# Nanobody substitutions against a HicA family toxin

The target is a type II toxin-antitoxin system HicA family toxin from Bacteroidota.

Target sequence: MFKYTANNLKKLETLLHEAGYIVRYEKGHFVSGYCVLEQKRVIVVNKYFEAESRINSLLEIMNQLPINEEELSEASRTFLAHNHLQTVKA

Starting nanobody, numbered sequentially along the chain: EVQLVESGGGLVQAGGSLRLSCAASGFTFSDYNFGWYRQAPGKQRVVVASITNRGLPLSPDSVKGRFTISRDNAKNTVYLQMNSLKPEDTAVYYCAKQPPRNFFDVHWGQGTQVTVSS

A model of the two together, with the target as the first chain:
């Protein structure tokens, strides 16, 4: 159903940026997660995890954070519908 | 008082298995993400498995296929199943909790020693 591709990773990143989250990729020894840093909403993804794990991290973080679907582009809303993805309403 | 208490460490021969447990108390267990980290002497503490508050396990490439994290929300316990152990897995293993909305806010257990002999 959901395919773990570079294109879908980019679409997830775009969707999260549209929702007001900054996605950063860093090398390190941490678990990927979310924080507020200097009043910015930041998702930090560990580069030492492979692409499938990075996608799963973003999907899980997306399910933990409020997303206002009205702020998303038509392309991102279509992406959610096509892949049967759910969001937590704001 | 938030507490994370690791157990199940010990001495094991290469190729063997261990199951670590992390008993949690003092907070609403189901609200948190958890991770297992390890620290070998003279090395940095590094993540070897994580599990989200929704129960999705994630692991880095270095241990993929050998280590399996799980959680039991009814028992407030996180587990690490370690298989096919190698001497380089020798380390102190730490359980850690992390809120989904502030990944910097990590609370550590005291650790349990795992020693893998050849």
């Amino acid at each position: 159903m959901f395919k773990y591709t570079a294109n879908n990773l980019k679409k997830l990143e775009t969707l999260l940026h549209e929702a007001g989250y900054i996605v950063r990729y860093e090398k390190g020894h941490f678990v990927s997660g979310y924080c507020v840093l200097e009043q910015k909403r930041v998702i930090v993804v560990n580069k030492y995890f492979e692409a499938e794990s990075r996608i799963n991290s973003l999907l899980e973080i997306m399910n933990q954070l409020p997303i206002n679907e009205e702020e998303l582009s038509e392309a991102s809303r279509t992406f959610l519908a096509h892949n049967h993805l759910q969001t937590v309403k704001a | 008082e938030v507490q994370l208490v690791e157990s199940g460490g010990g001495l094991v021969q290469a190729g063997g298995s261990l199951r670590l447990s992390c008993a949690a108390s003092g907070f609403t267990f189901s609200d948190y993400n958890f991770g297992w980290y390890r620290q070998a002497p003279g090395k940095q503490r590094v993540v070897v498995a994580s599990i989200t508050n929704r129960g999705l396990p994630l692991s880095p490439d270095s241990v993929k296929g050998r280590f399996t994290i799980s959680r039991d929300n009814a028992k407030n316990t996180v587990y690490l199943q370690m298989n096919s152990l190698k001497p380089e897995d020798t380390a102190v293993y730490y359980c850690a909790k992390q809120p989904p909305r502030n990944f910097f806010d990590v609370h550590w257990g005291q650790g349990t020693q795992v020693t893998v002999s050849s």

All structures and outcomes here are computed predictions, with no binding measurements behind them.

## 1. N102R

N102R gives a worse predicted binder. In the baseline, N102 of the binder's CDR3 forms a backbone-to-backbone hydrogen bond with target Y34. Arginine has the same backbone groups, so its bulk or charge may be the difficulty, but the variant cannot be placed reliably enough to tell. The starting design remains the baseline.

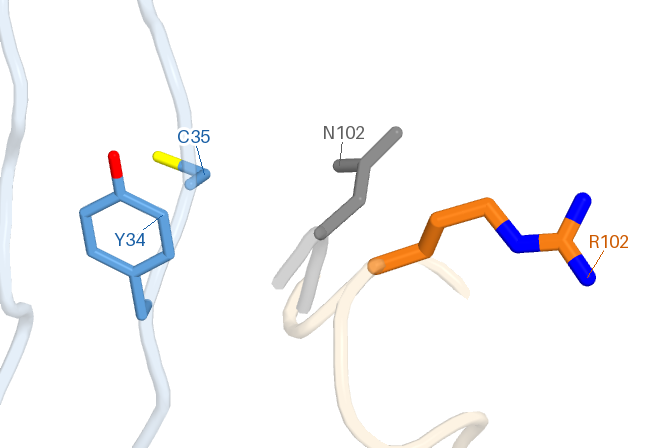
N102R beside target Y34 and C35, with the old side chain in gray, the new one in orange and target residues in blue. Dashes in these pictures mark polar contacts in a single prediction; the discussion ignores those that don't recur across predictions.

## 2. R54L

Swap in R54L and the nanobody is predicted to end up a weaker binder. R54, in CDR2, lies against target E60 and N63 on a helix and forms a salt bridge with E60. Leucine's contacts are uncertain, but an uncharged side chain cannot supply that bridge, which plausibly contributes to the loss.

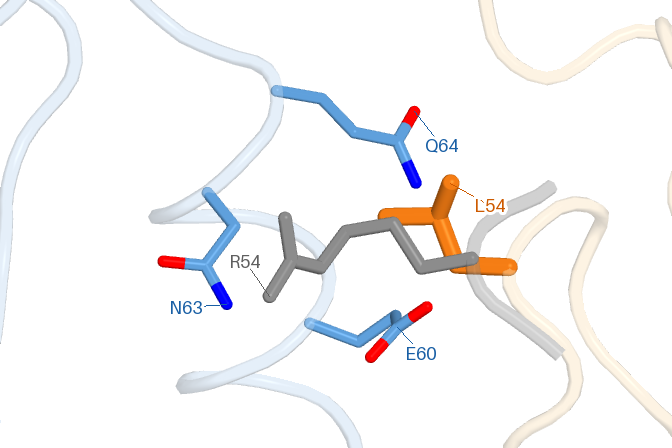
R54L with target E60, N63 and Q64.

## 3. L58T

With L58T, affinity for the target is expected to decrease. The binder's L58, also in CDR2, rests against S57 of the target helix. Threonine is shorter and more polar and may cover this surface less well, although the modelled arrangement is too uncertain to confirm it.

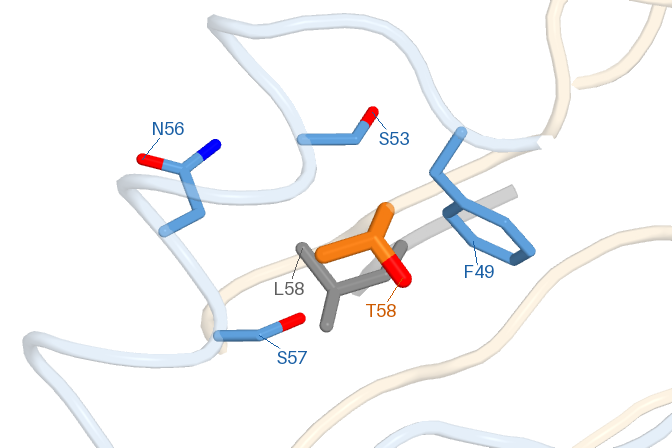
L58T with target F49, S53, N56 and S57.

## 4. P100Y

If the binder undergoes P100Y, its complex is predicted to form about as readily as the baseline's. P100 in CDR3 contacts target Q64, whereas the tyrosine has no dependable placement. The contacts do not explain why so different a residue is tolerated, and proline is retained.

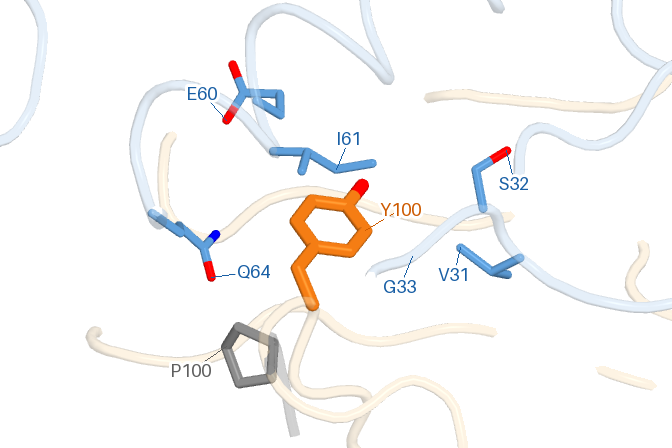
P100Y with target V31, S32, G33, E60, I61 and Q64.

## 5. R54G

Computed affinity following R54G turns out lower. Glycine removes the whole side chain that meets target E60 and N63, and it generally makes a loop more flexible. Either effect could matter, and the variant's bound geometry is unresolved.

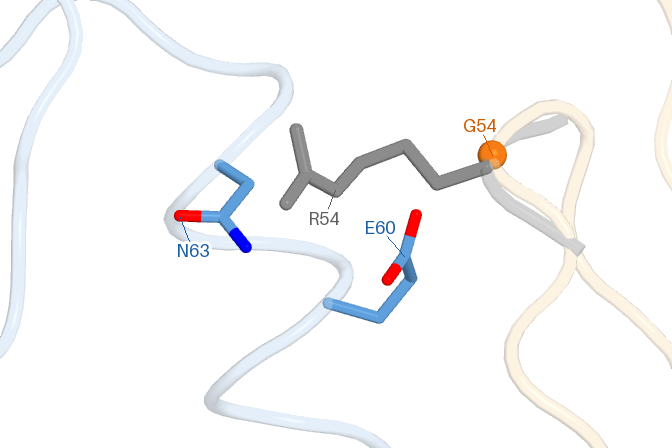
R54G with target E60 and N63.

## 6. T52K + R54N

Variant T52K + R54N is modelled as a compromised binder. Both original CDR2 residues engage target E60, T52 through a hydrogen bond and R54 through its salt bridge. Neither replacement can be located with confidence. A positive charge at position 52 does not appear to stand in for the original arrangement, but the loss cannot be apportioned between the substitutions.

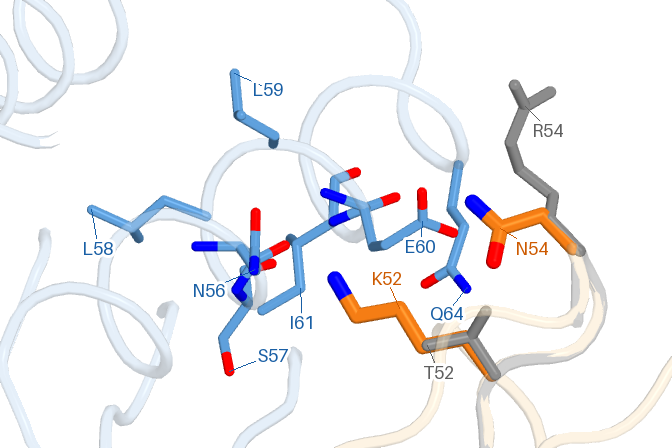
T52K + R54N laid onto the baseline's pose, with target residues including N56, S57, E60 and Q64.

## 7. R54K

R54K yields a worse binder in the prediction. Lysine keeps the charge that pairs with target E60, but lacks arginine's flat guanidinium group, which can donate hydrogen bonds across a broad edge. Its own contacts are uncertain, yet the result suggests that arginine's reach and shape matter along with its charge.

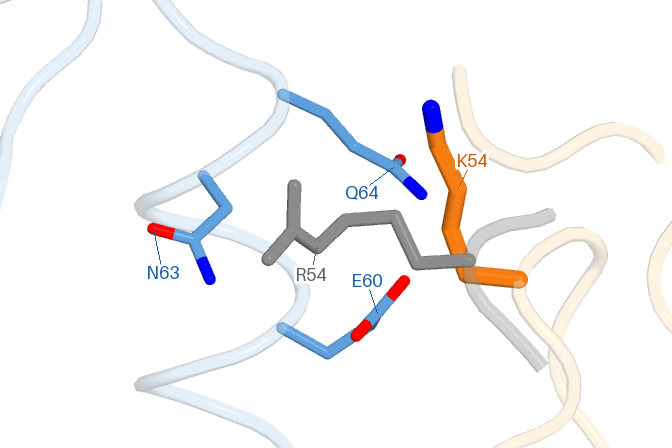
R54K with target E60, N63 and Q64.

## 8. S59V

Swap in S59V and predicted binding ends up weaker. S59 in CDR2 only grazes target F49 and S53, and no reliable structure emerges with valine. Branching next to the backbone may be awkward here, but such slight contacts do not explain the loss.

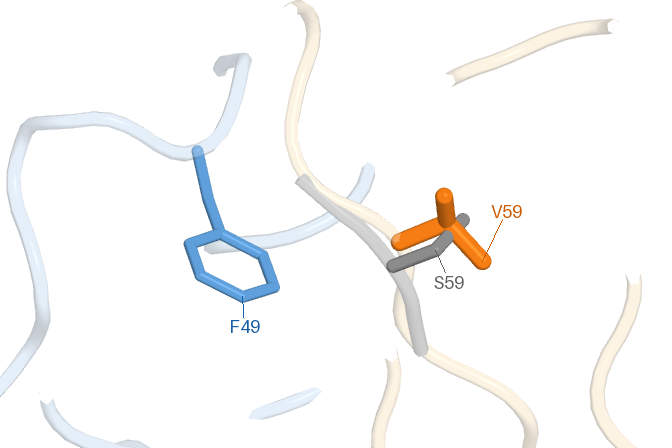
S59V beside target F49.

## 9. R54N + L58F

With R54N + L58F, affinity is predicted to decrease. The binder gives up the arginine that pairs with target E60, while an aromatic ring replaces the leucine against target S57. The new contacts are undetermined. The result fits the other losses at position 54, although neither substitution is tested alone.

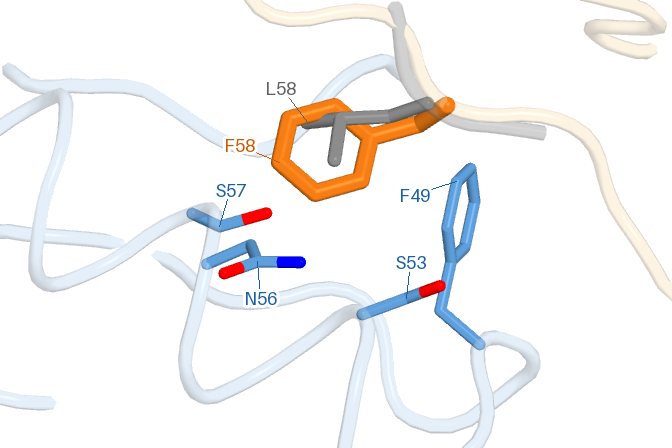
L58F in the variant laid onto the baseline's pose, with target F49, S53, N56 and S57.

## 10. S59E

If the binder takes S59E, the complex is expected to form about as readily as before. Where serine only brushes target F49 and S53, the glutamate residue hydrogen-bonds to S53 through its backbone, and binder D61 gains contact with F49. The position therefore seems to accept a longer, charged side chain more easily than valine. The added contacts bring no clear advantage, and the starting design is still the baseline.

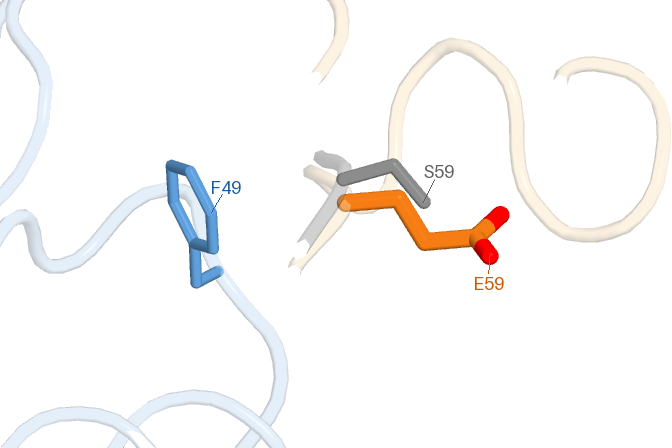
S59E beside target F49.

## 11. L56I

Predicted affinity following L56I turns out far higher. Leucine and isoleucine at this CDR2 position both lie against target N56 and E60. The new contacts appear nearby: binder R54 gains a hydrogen bond to target N63, and binder S59 gains a backbone-to-backbone hydrogen bond with target E50.

Isoleucine has the same size as leucine but branches closer to the main chain, which restricts its conformations. It may thus settle the surrounding segment into a better fit. L56I is carried forward in the new baseline.

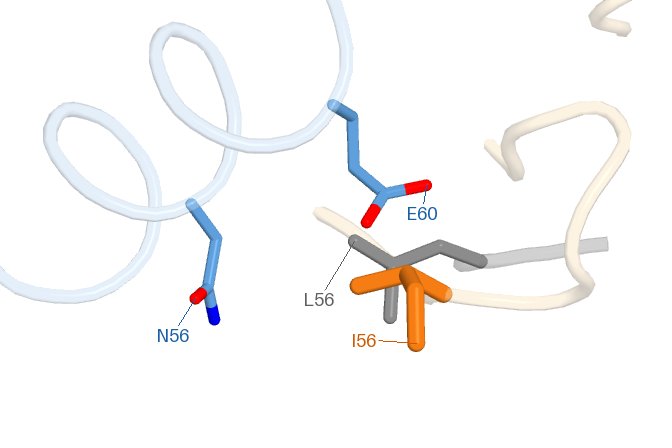
L56I with target N56 and E60.

## 12. F103P

Variant F103P behaves as a severely compromised binder in the prediction. F103 in CDR3 nestles among target F30, G33, Y34, C35 and V44, and its backbone hydrogen-bonds to that of Y34. Proline has neither the aromatic ring nor a backbone NH, so both packing and strand pairing could suffer. No trustworthy pose is available to separate these effects.

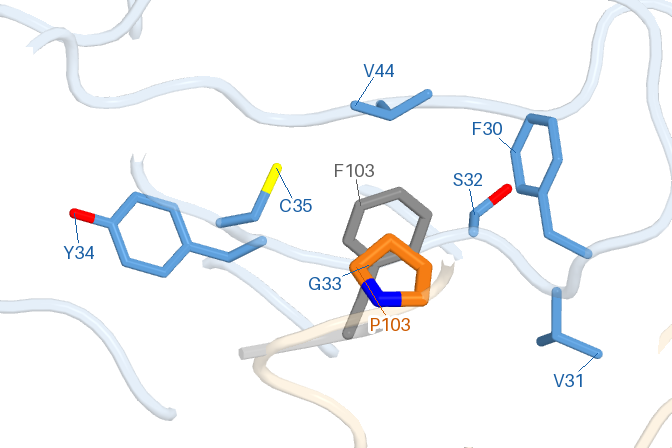
F103P with target F30, G33, Y34, C35 and V44.

## 13. F103Y

F103Y makes a worse predicted binder. Tyrosine keeps the same target neighbours and the backbone bond with Y34. Elsewhere, binder Q98 loses its packing against target V31 and binder R101 loses contact with target L65, although a close approach of like charges between binder D61 and target E50 also disappears. The added hydroxyl may suit this largely nonpolar site poorly and shift the binder. Phenylalanine stays.

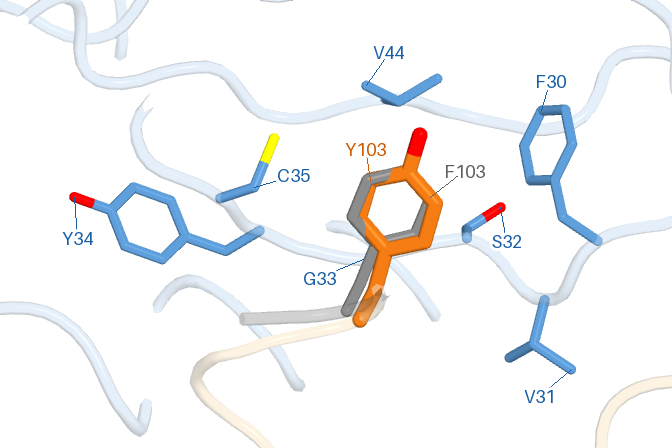
F103Y with target F30, G33, Y34, C35 and V44.

## 14. N33R

Swap in N33R and the nanobody ends up weaker in modelled binding. N33 in CDR1 hydrogen-bonds to target Q64. Arginine instead contacts target V31, bonds to the backbone of S32 and forms a salt bridge with E60. Binder K64 also gains a salt bridge with target E50, and binder R101 a contact with target Q64.

CDR2, however, loses the hydrogen bonds from T52 to target E60 and from N53 to target Q64, as well as the R54 salt bridge. The new arginine seems to compete for a glutamate that is already well served. It is not kept.

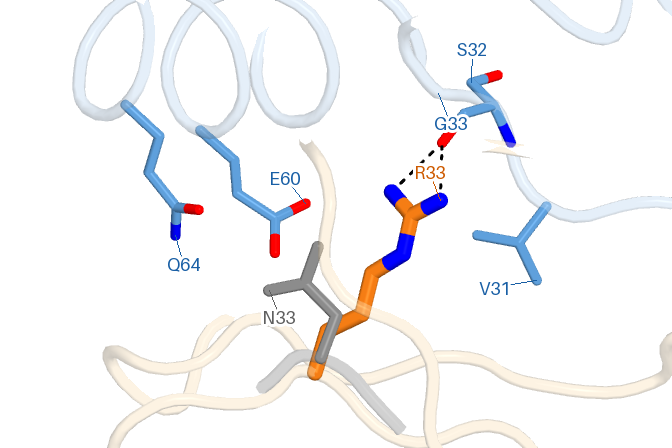
N33R with target V31, S32, G33, E60 and Q64.

## 15. Q98I

With Q98I, affinity for the target is expected to increase. Q98 in CDR3 touches target V31 and hydrogen-bonds to its backbone. Isoleucine keeps the packing without the bond, and binder R101 loses contact with target L65. A hydrophobic partner for valine appears to be worth more here than a polar bond, whose formation requires shedding water. Q98I joins L56I in the baseline.

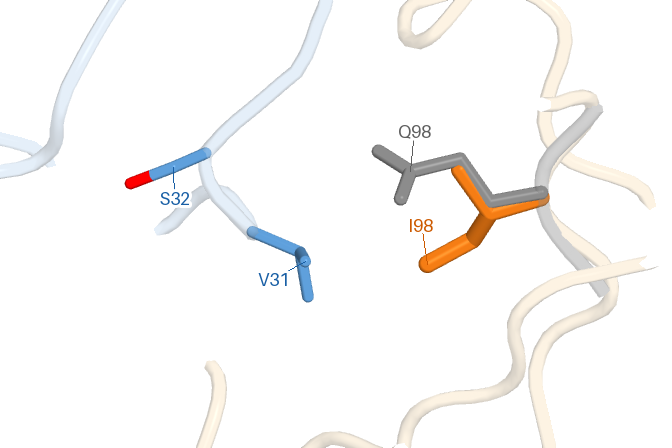
Q98I with target V31 and S32.

## 16. R101S

If the binder undergoes R101S, its complex is predicted to form about as readily as the baseline's. R101 in CDR3 lies against target Y34 and hydrogen-bonds to the backbone of target Q64, while serine only skims Y34 and C35. Arginine's contacts apparently bring little net benefit, perhaps because immobilizing a long side chain has a cost. The baseline is unchanged.

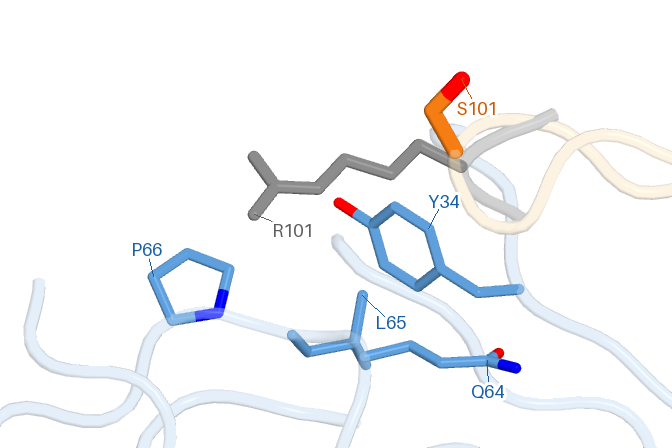
R101S with target Y34, Q64, L65 and P66.

## 17. R54V

Computed affinity following R54V turns out much lower. In this baseline, binder R54 forms a salt bridge with target E60 and both touches and hydrogen-bonds to target N63. Valine's placement is uncertain, but its short hydrocarbon side chain can make neither polar interaction, a likely reason for the drop.

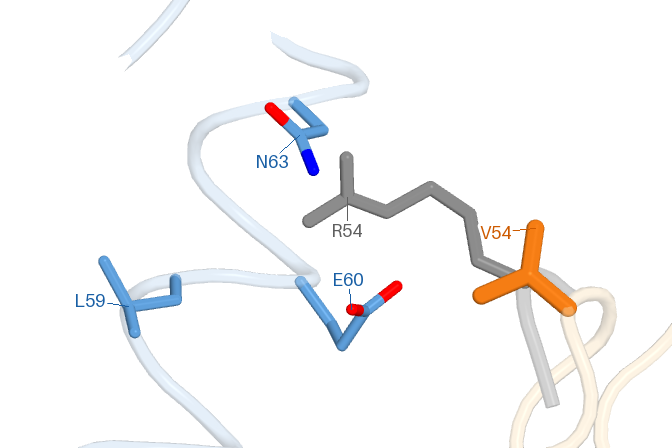
R54V with target L59, E60 and N63.

## 18. R54Y

Variant R54Y is predicted to be a greatly compromised binder. Tyrosine offers bulk and a hydroxyl but no positive charge for target E60, and its contacts cannot be assigned. Taken with the lysine result, this suggests that the site favors arginine's combination of charge, length and hydrogen-bonding geometry. R54 is retained.

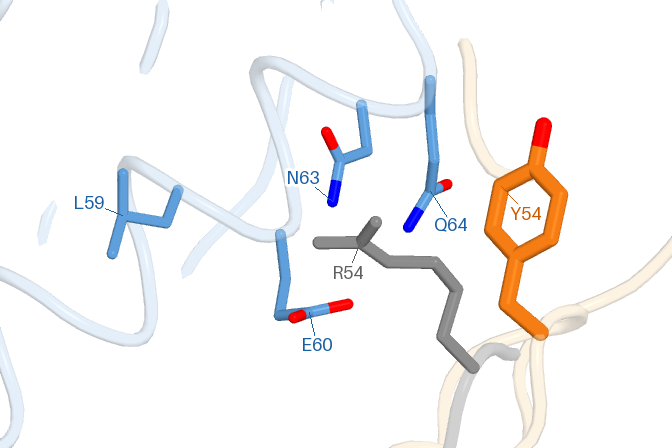
R54Y with target L59, E60, N63 and Q64.

## 19. S50A + R101S

S50A + R101S gives a better predicted binder. At CDR2 position 50, alanine contacts target V31 as serine does. Binder S101 again trades arginine's interactions for a light touch on target Y34 and C35, and binder L58 loses contact with target S57.

Because R101S alone makes little difference on the same baseline, the gain points to S50A, though it could depend on the pairing. Removing a hydroxyl plausibly gives target V31 a more uniformly nonpolar surrounding. Both substitutions are carried forward.

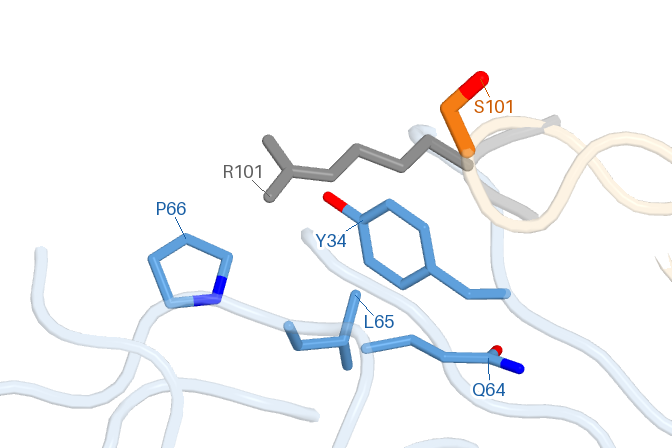
R101S with target Y34, Q64, L65 and P66.

## The best design

The best design carries S50A + L56I + Q98I + R101S. It is predicted to bind far better than the starting nanobody, and its interface is modelled with confidence.

Final sequence: EVQLVESGGGLVQAGGSLRLSCAASGFTFSDYNFGWYRQAPGKQRVVVAAITNRGIPLSPDSVKGRFTISRDNAKNTVYLQMNSLKPEDTAVYYCAKIPPSNFFDVHWGQGTQVTVSS

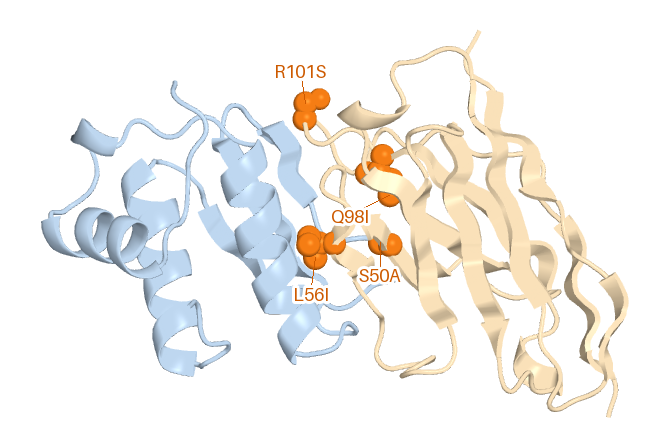
The whole final complex, with the target in pale blue, the binder in pale orange and the side chains that differ from the start as orange spheres.

## What this target wants from a binder

Along the target helix, the predictions favor arginine at binder position 54 for target E60 and N63. It is accompanied by T52, which bonds to E60, and by N33 and N53, which bond to target Q64. Isoleucine is strongly preferred to leucine at binder position 56, and leucine is preferred to threonine at 58.

Around target V31, they favor nonpolar side chains: isoleucine at binder position 98 and probably alanine at 50. Phenylalanine at 103 suits the patch formed by target F30, G33, Y34, C35 and V44. The framework contributes too, with Y37, Q44, V46 and V47 meeting the target's H29 to V31 loop and P60 and D61 meeting its Y48 to E50 loop, although no variant tests these positions.

The predictions tolerate E59, Y100 and S101 in the binder. They argue against replacing R54, even with lysine, against proline or tyrosine at 103, and against valine at 59 or arginine at 102. They also disfavor arginine at 33, whose new salt bridge with target E60 comes at the expense of the bonds made by CDR2.